The binder covers a patch on a universal stress protein from Vogesella that takes in the edge of a β-sheet, a neighboring helix and the start of the chain.

Target: MYQHLTVALDGSHNARPALIEAVRLAAASKARLSLVHVVSLHDFAIESVGLLDSGALQAEARGRGQAILDEAADYAQKMGVAQPDCFLLEAPEGGSSMTQALVDCATQVASDLLVIGTHGHRGWRHLLMGSFAEEIMRKTTLPLLVVRNPEDDDNPLPSIG

Starting minibinder, 72 residues: RRSRTEFEVLFPNGVRFLIVLERDDDDDDDVEFTLTMEFVDGSSAEPDEEQREAIEFLRRHLERRVEEARRR

Predicted structure:
């Protein structure tokens, strides 16, 4: 059915369930796997403490993104996906430029399924649709698989983290 | 201890399908899996044949995982 999956990785624990499930599906169906991380220099600068040198910020953001992709590729290979493709993309403005970069990449490599993780918060844990997913849906004709593995213990805010 | 993975498939025409896979291994000798599947309220259309095939493909994938886990 699906022959080429693209997985969006944001480096949080919430993207890990999406990676795990996409790798399992790709291995079982012998599909190609593309691993994508989108770097938002705008959002990264906002999260940084203080005013850092712009060259150092760019290098750190790209280094973090490459580490995310390297770890994901290693996991995929261990699980039986021999040669995942890795794409480190930049979306300088953040926001909708991130979803556009992701959709453009998935289209360029001819993916037939896009896989993302999400956070469920504020009582909508059984609904996986988020603003990121909604934005993607408006920009692509690809089906979207949203994966979440929330904590189900007595932890009131672990679904964020 | 339980683990719960939620899969929501969103199709361009507004069809949304939810799959929930739960694993309960509190009893070491009796690992239980529950797979539930339903169309999400608010879908704007019924699934077409291609969408039904995609949902069935994911169902079979997840059922194979459950079957393999039970053999262990």
């Amino acid at each position: 059915m699906y022959q080429h999956l693209t997985v969006a990785l944001d480096g949080s624990h919430n993207a890990r369930p999406a990676l795990i499930e996409a790798v399992r599906l790709a291995a079982a169906s012998k599909a190609r796997l593309s691993l994508v991380h989108v770097v938002s220099l705008h959002d990264f600068a906002i999260e940084s403490v203080g005013l850092l040198d712009s060259g150092a910020l760019q290098a750190e953001a790209r280094g973090r993104g490459q580490a995310i992709l390297d770890e994901a590729a290693d996991y995929a290979q261990k699980m039986g996906v021999a040669q995942p493709d890795c794409f480190l993309l930049e979306a300088p403005e953040g926001g909708s430029s991130m979803t556009q970069a992701l959709v453009d990449c998935a289209t360029q490599v001819a993916s037939d399924l896009l896989v993302i993780g999400t956070h469920g918060h504020r009582g909508w844990r059984h609904l996986l649709m988020g603003s990121f997913a909604e934005e993607i849906m408006r920009k692509t004709t690809l089906p979207l698989l949203v994966v979440r593995n929330p904590e189900d213990d007595d932890n009131p805010l672990p679904s964020i983290g | 201890r339980r683990s719960r993975t939620e899969f929501e498939v969103l199709f361009p025409n507004g069809v949304r399908f939810l799959i929930v896979l739960e694993r309960d291994d509190d009893d070491d000798d009796d690992v239980e899996f529950t797979l539930t599947m339903e169309f999400v309220d608010g879908s704007s259309a019924e699934p077409d044949e291609e969408q039904r095939e995609a949902i069935e493909f994911l169902r079979r994938h997840l059922e194979r995982r459950v079957e393999e886990a039970r053999r262990r």

The binder's first strand pairs with the target's backbone at Leu144, Val146 and Arg148, while its helix lies against the target's Glu21, Arg24 and Leu25. Every structure and binding effect described here is computed rather than measured. Each round makes its substitutions in the running best, which is initially the starting binder.

## Round 1

What does F33Y do in the binder's third strand?

Result: It comes out level in the prediction and is not kept. Neither phenylalanine nor tyrosine makes lasting contact with the target, so the added hydroxyl probably has little to act on.

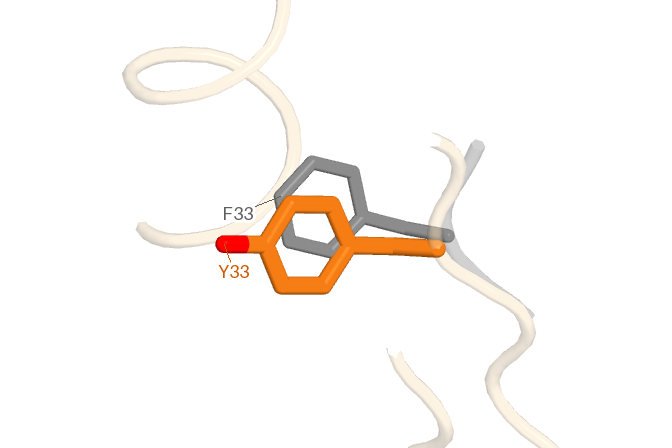
F33Y, with no target residue near enough to draw; close-ups show the old side chain in gray, the new in orange and target residues in blue. Dashes in these pictures mark polar contacts in a single prediction; the text follows the consensus of the predictions, so the two can differ.

## Round 2

How does R16Y fare in the second strand?

Result: The calculation strongly disfavors it. Arg16 has no regular partner on the target, whereas tyrosine reaches target Met129. Binder Leu10 gains side-chain contact with target Leu144, and binder Pro12 loses target Leu142. These changes do not explain so large a setback.

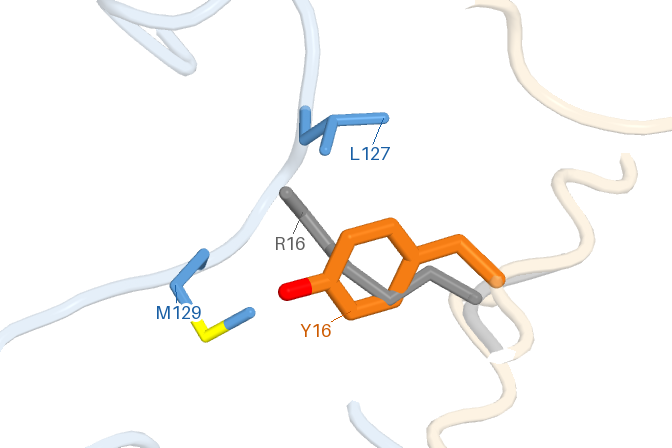
R16Y beside target Leu127 and Met129.

## Round 3

What follows from R65V in the binder's helix?

Result: It comes out far behind in the prediction. Arg65 forms a salt bridge with target Glu21 and rests against target Arg24 despite their like charges. With valine, the binder cannot be placed reliably. A nonpolar, β-branched side chain plausibly suits neither these charged neighbors nor the helix.

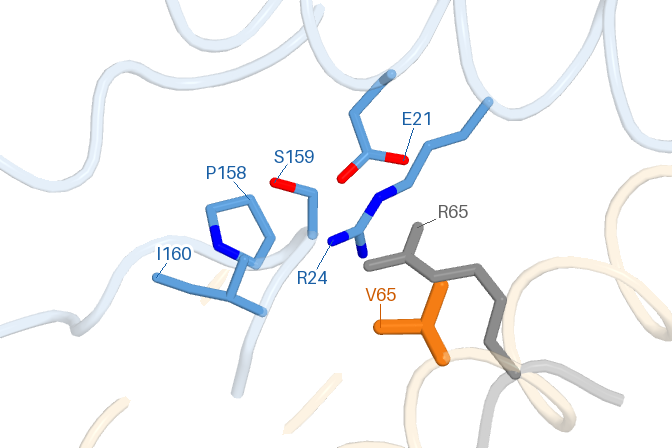
R65V with target Glu21, Arg24, Pro158, Ser159 and Ile160.

## Round 4

What about P12I, in the loop after the first strand?

Result: This substitution is heavily disfavored by the calculation. Pro12 nestles against target Thr141 and Leu142, but the isoleucine variant has no dependable binding position. Its branched bulk may crowd the turn.

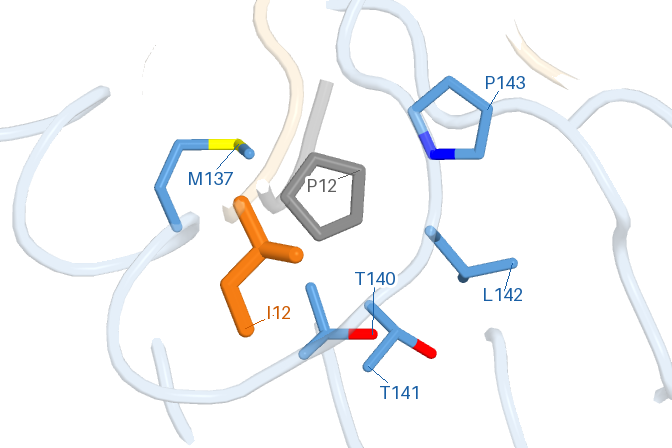
P12I near target Met137 and Thr140 through Pro143.

## Round 5

Does R4K matter, early in the first strand?

Result: The prediction is essentially unchanged, and Arg4 stays. Arginine only grazes target Arg148, Asn149 and Pro150. Lysine keeps the charge and settles against Pro150, while binder Glu6 adds contact with target Arg148, to no evident benefit.

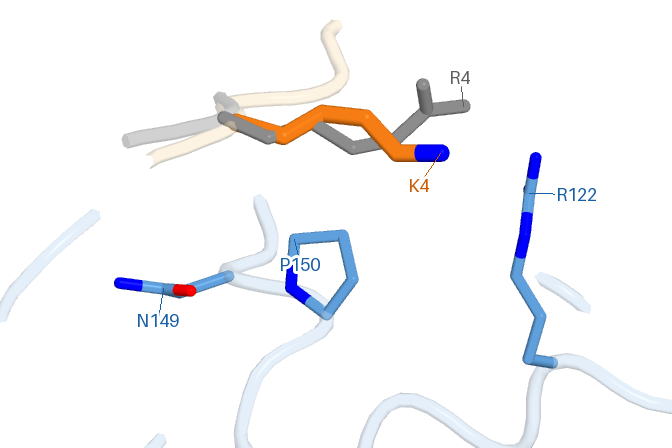
R4K with target Arg122, Asn149 and Pro150.

## Round 6

How does the first strand respond to E6G?

Result: The variant falls far behind in the prediction. The backbone hydrogen bond to target Arg148 survives, but side-chain contact with target Pro150 disappears. The binder shifts, and its Leu58 meets target Leu25. Glycine probably both loosens the strand and removes useful packing.

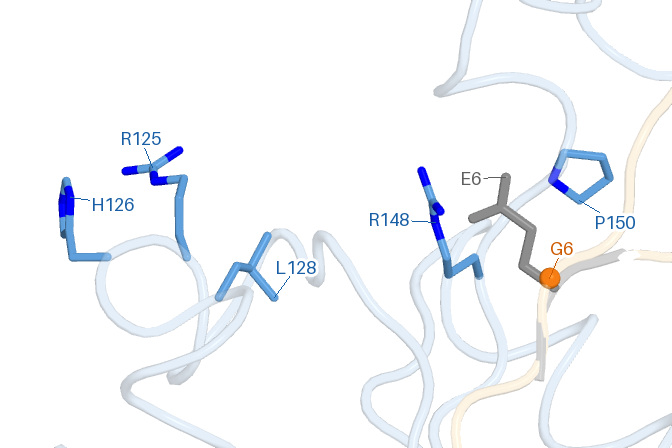
E6G among target Arg125, His126, Leu128, Arg148 and Pro150.

## Round 7

What does an aromatic ring do in the first strand, with R4Y?

Result: The calculation has no real preference, so Arg4 remains. Tyrosine replaces a glancing touch with steady contact on target Pro150, while binder Leu10 loses target Val146 and binder Phe57 loses target Ser29. Position 4 seems tolerant.

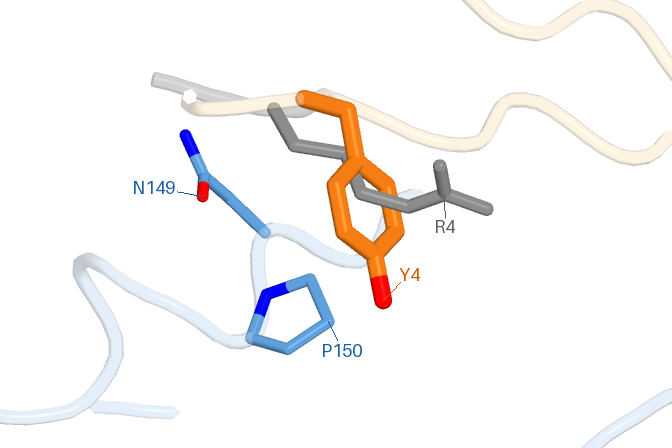
R4Y beside target Asn149 and Pro150.

## Round 8

How does P12S fare in the binder's loop?

Result: It comes out ahead in the prediction and becomes the running best. Serine keeps proline's contact with target Thr141 but gives up Leu142, and binder Thr5 gains a hydrogen bond to target Asn149. Given the isoleucine outcome, a small, flexible residue may let the strand seat more comfortably.

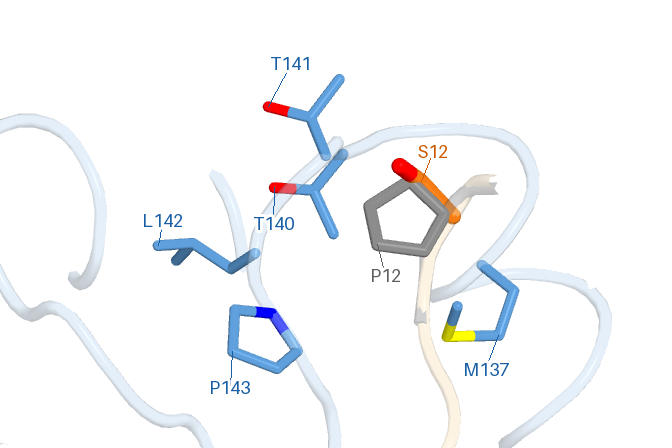
P12S near target Met137 and Thr140 through Pro143.

## Round 9

What happens when R65Q removes a charge from the helix?

Result: The two designs are about even in the prediction, and Arg65 stays. Glutamine trades the salt bridge for hydrogen bonds to target Glu21 and Arg24, ending the like-charge pairing, while binder Phe57 loses target Ser29. Together with the valine outcome, this suggests that polarity matters more here than charge.

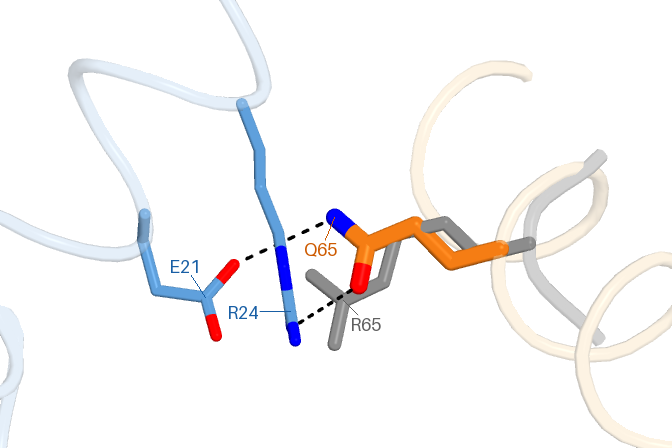
R65Q with target Glu21 and Arg24.

## Round 10

What does F7Y do in the first strand?

Result: The calculation disfavors it. Phe7 lies against target Glu21, Leu145 and Val147. Tyrosine loses Leu145, although binder Leu58 gains target Leu25. In these surroundings, the hydroxyl may draw the ring away from its hydrophobic seat.

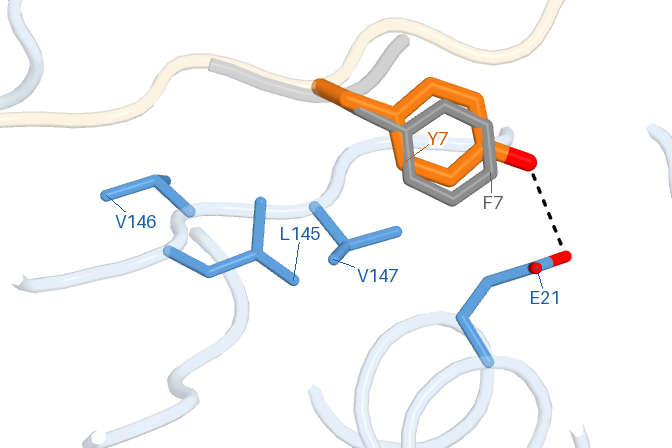
F7Y with target Glu21, Leu145, Val146 and Val147.

## Round 11

What comes of shortening a first-strand side chain with L10A?

Result: The prediction puts it far behind. Leu10 fits among target Met129, Met137, Leu144 and Val146, and its backbone hydrogen-bonds to Leu144. Alanine leaves the binder's placement uncertain, probably because a methyl group cannot fill this hydrophobic site.

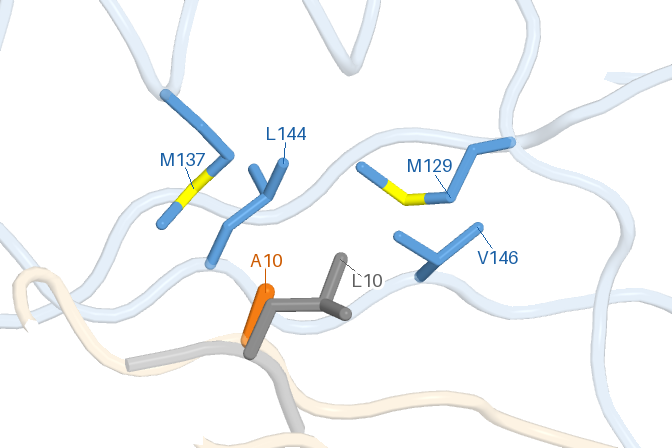
L10A, laid onto the earlier design's pose, with target Met129, Met137, Leu144 and Val146.

## Round 12

How do E8T in the first strand, F33Y in the third and R65Q in the helix fare together?

Result: The combination is strongly disfavored by the calculation. Thr8 keeps the backbone bond to target Val146, and Tyr33 remains off the interface. Gln65 hydrogen-bonds to target Arg24 but not Glu21. The binder shifts and loses the bond from its Thr5 to target Asn149. Since F33Y and R65Q were each neutral alone, E8T is the suspect, though this round cannot isolate it.

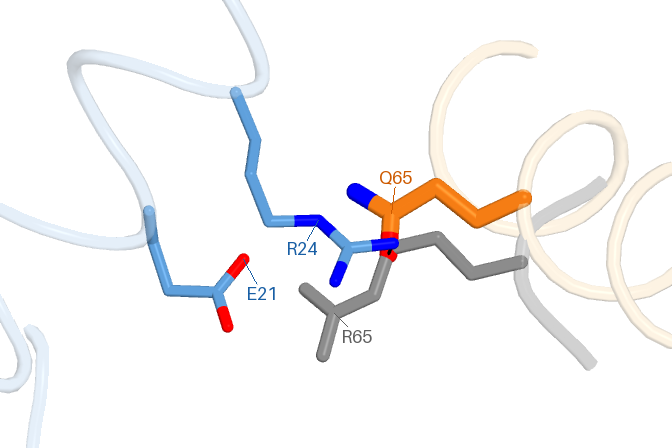
R65Q with target Glu21 and Arg24.

## Round 13

What does the charge reversal E38R do in the third strand?

Result: It finishes level in the prediction and is set aside. Glu38 forms a salt bridge with target Arg125, while arginine finds no lasting partner. That bridge apparently contributes little.

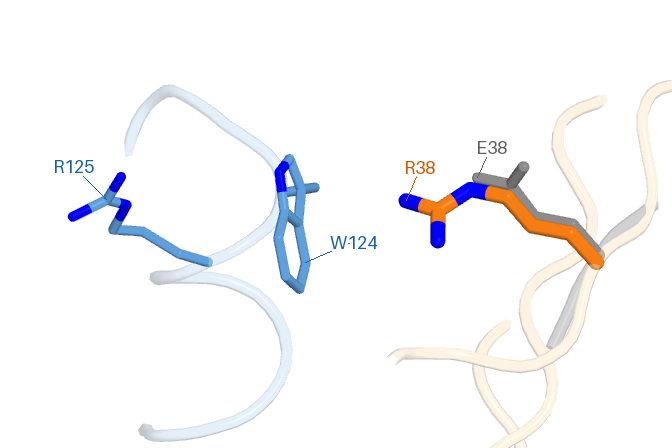
E38R near target Trp124 and Arg125.

## Round 14

Does the extra carbon of V9I make a difference in the first strand?

Result: The calculation favors it, making this the running best. Valine brushes target Leu144 and Leu145, and isoleucine extends that light contact to Tyr2, Leu113 and Pro143. Binder Thr5 loses its bond to target Asn149, and binder Phe7 loses target Leu145. Isoleucine may fill the hydrophobic space better while still suiting a strand.

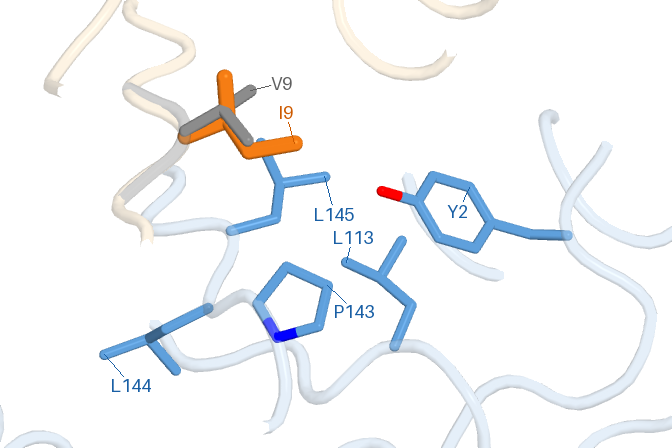
V9I among target Tyr2, Leu113, Pro143, Leu144 and Leu145.

## Round 15

How does E8T fare by itself in the first strand?

Result: It lands far behind in the prediction. Glu8 pairs with target Val146 through its backbone, and with threonine no trustworthy binding position emerges. This strengthens the suspicion from round 12, although a backbone contact does not explain why the side chain matters.

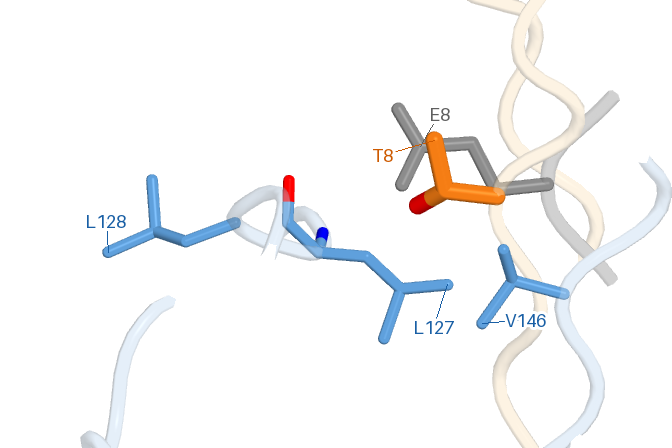
E8T, laid onto the earlier design's pose, with target Leu127, Leu128 and Val146.

## Round 16

What happens when F7Y in the first strand joins L62F and R65Q in the helix?

Result: The trio comes out ahead in the prediction and becomes the running best. Tyr7 keeps phenylalanine's contacts with target Glu21 and Val147. Phe62 reaches Glu21, where leucine had no steady contact. Gln65 replaces the salt bridge with hydrogen bonds to target Glu21 and Arg24, and binder His61 also bonds to Glu21. Binder Ala54 loses target Tyr2, and binder Phe57 loses target Ser29.

The gain may come from enclosing Glu21 with rings and hydrogen-bonding groups. No single substitution can be credited: in earlier designs F7Y alone was disfavored and R65Q was neutral, and L62F has no separate test.

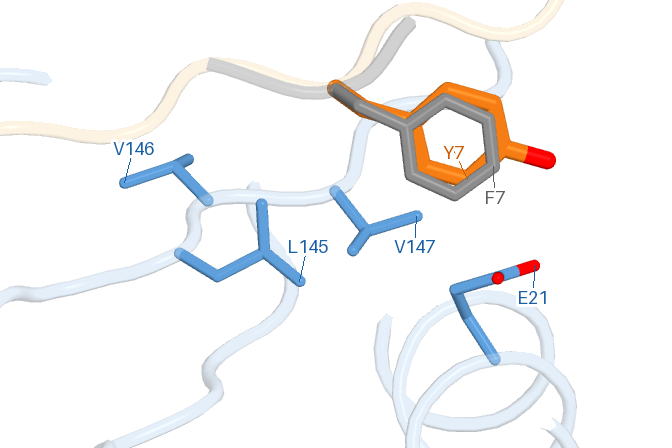
F7Y with target Glu21, Leu145, Val146 and Val147.

## Round 17

What is the joint effect of E8T in the first strand, A45K in a loop and A54H in the helix?

Result: The calculation is about indifferent, and none is kept. Thr8 preserves the backbone bond to target Val146, and position 45 stays clear of the target. Where alanine skims target Met1 and Tyr2, His54 presses against both and hydrogen-bonds to Tyr2. Binder Phe57 loses target Leu25. The histidine may offset a cost from threonine, or this design may simply tolerate threonine better.

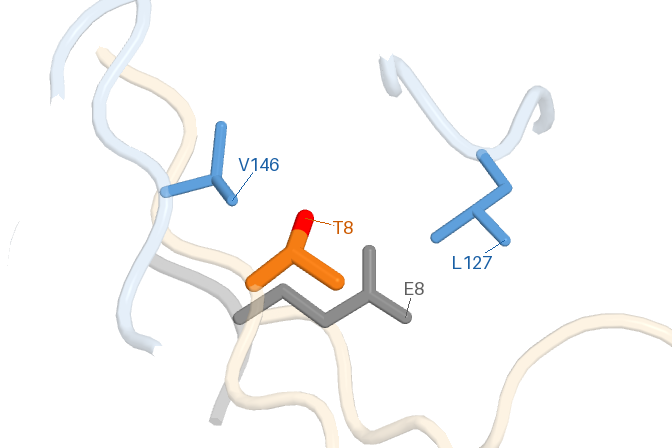
E8T beside target Leu127 and Val146.

## Round 18

How do T5E, Y7F and I9V, all in the first strand, fare together?

Result: They come out far behind in the prediction. Thr5 lightly touches target Val147, Arg148 and Asn149, whereas Glu5 puts a negative charge near target Glu21. Phe7 keeps tyrosine's contacts with Glu21 and Val147. Val9 loses isoleucine's hold on target Pro143 and only brushes Leu144 and Leu145. Repulsion and reduced packing are both plausible causes, but their shares cannot be separated.

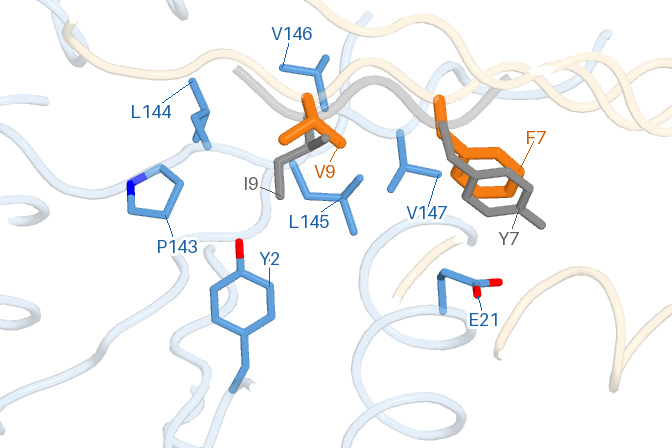
Y7F and I9V with target Tyr2, Glu21 and Pro143 through Val147.

## Round 19

What does Q65S do in the helix?

Result: It ties, roughly, in the prediction, and Gln65 stays. Serine retains a hydrogen bond to target Arg24 but loses the packing against it and the bond to target Glu21. Even a small polar side chain seems sufficient here.

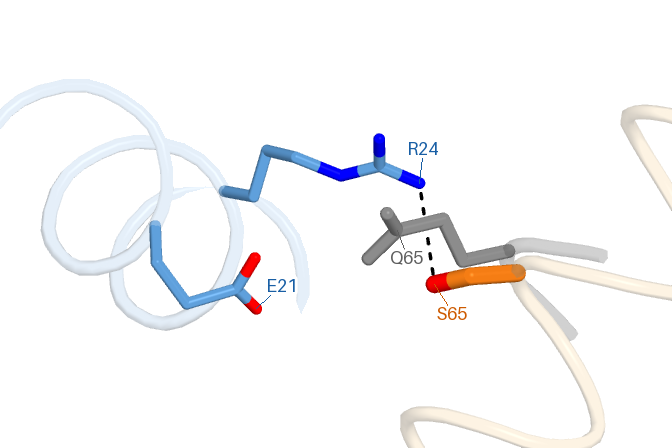
Q65S with target Glu21 and Arg24.

## What the target wants

The best design overall comes from round 16 and carries F7Y, V9I, P12S, L62F and R65Q. It is far ahead of the starting binder in the prediction, and its interface is modelled with confidence.

Final binder: RRSRTEYEILFSNGVRFLIVLERDDDDDDDVEFTLTMEFVDGSSAEPDEEQREAIEFLRRHFERQVEEARRR

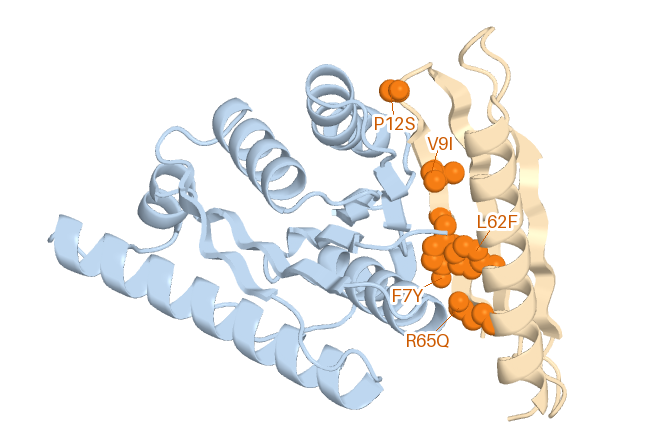
The final complex, with the target in pale blue, the binder in pale orange and side chains that differ from the start as orange spheres.

The predictions favor a strand whose backbone pairs with target Arg148, Val146 and Leu144 through binder positions 6, 8 and 10. Glutamate suits 6, where it ends up salt-bridged to Arg148, and is the safer choice at 8. Position 10 calls for a substantial hydrophobic side chain against target Met137 and Val146. Ile9 and Phe11 cover target Pro143, and a small serine at 12 suits target Thr141.

In the binder's helix, Phe57, Leu58 and His61 cover target Leu25, with Phe57 also reaching target Met1 and Tyr2. Around target Glu21 and Arg24, the calculation favors Tyr7, Phe62 and Gln65 as a set, with arginine or serine also tolerated at 65 in the designs tested.

The predictions argue against glycine at 6, alanine at 10, isoleucine at 12, tyrosine at 16 and valine at 65. They also suggest caution with threonine at 8, tyrosine at 7 on its own and, less certainly, a negative charge at 5 near target Glu21.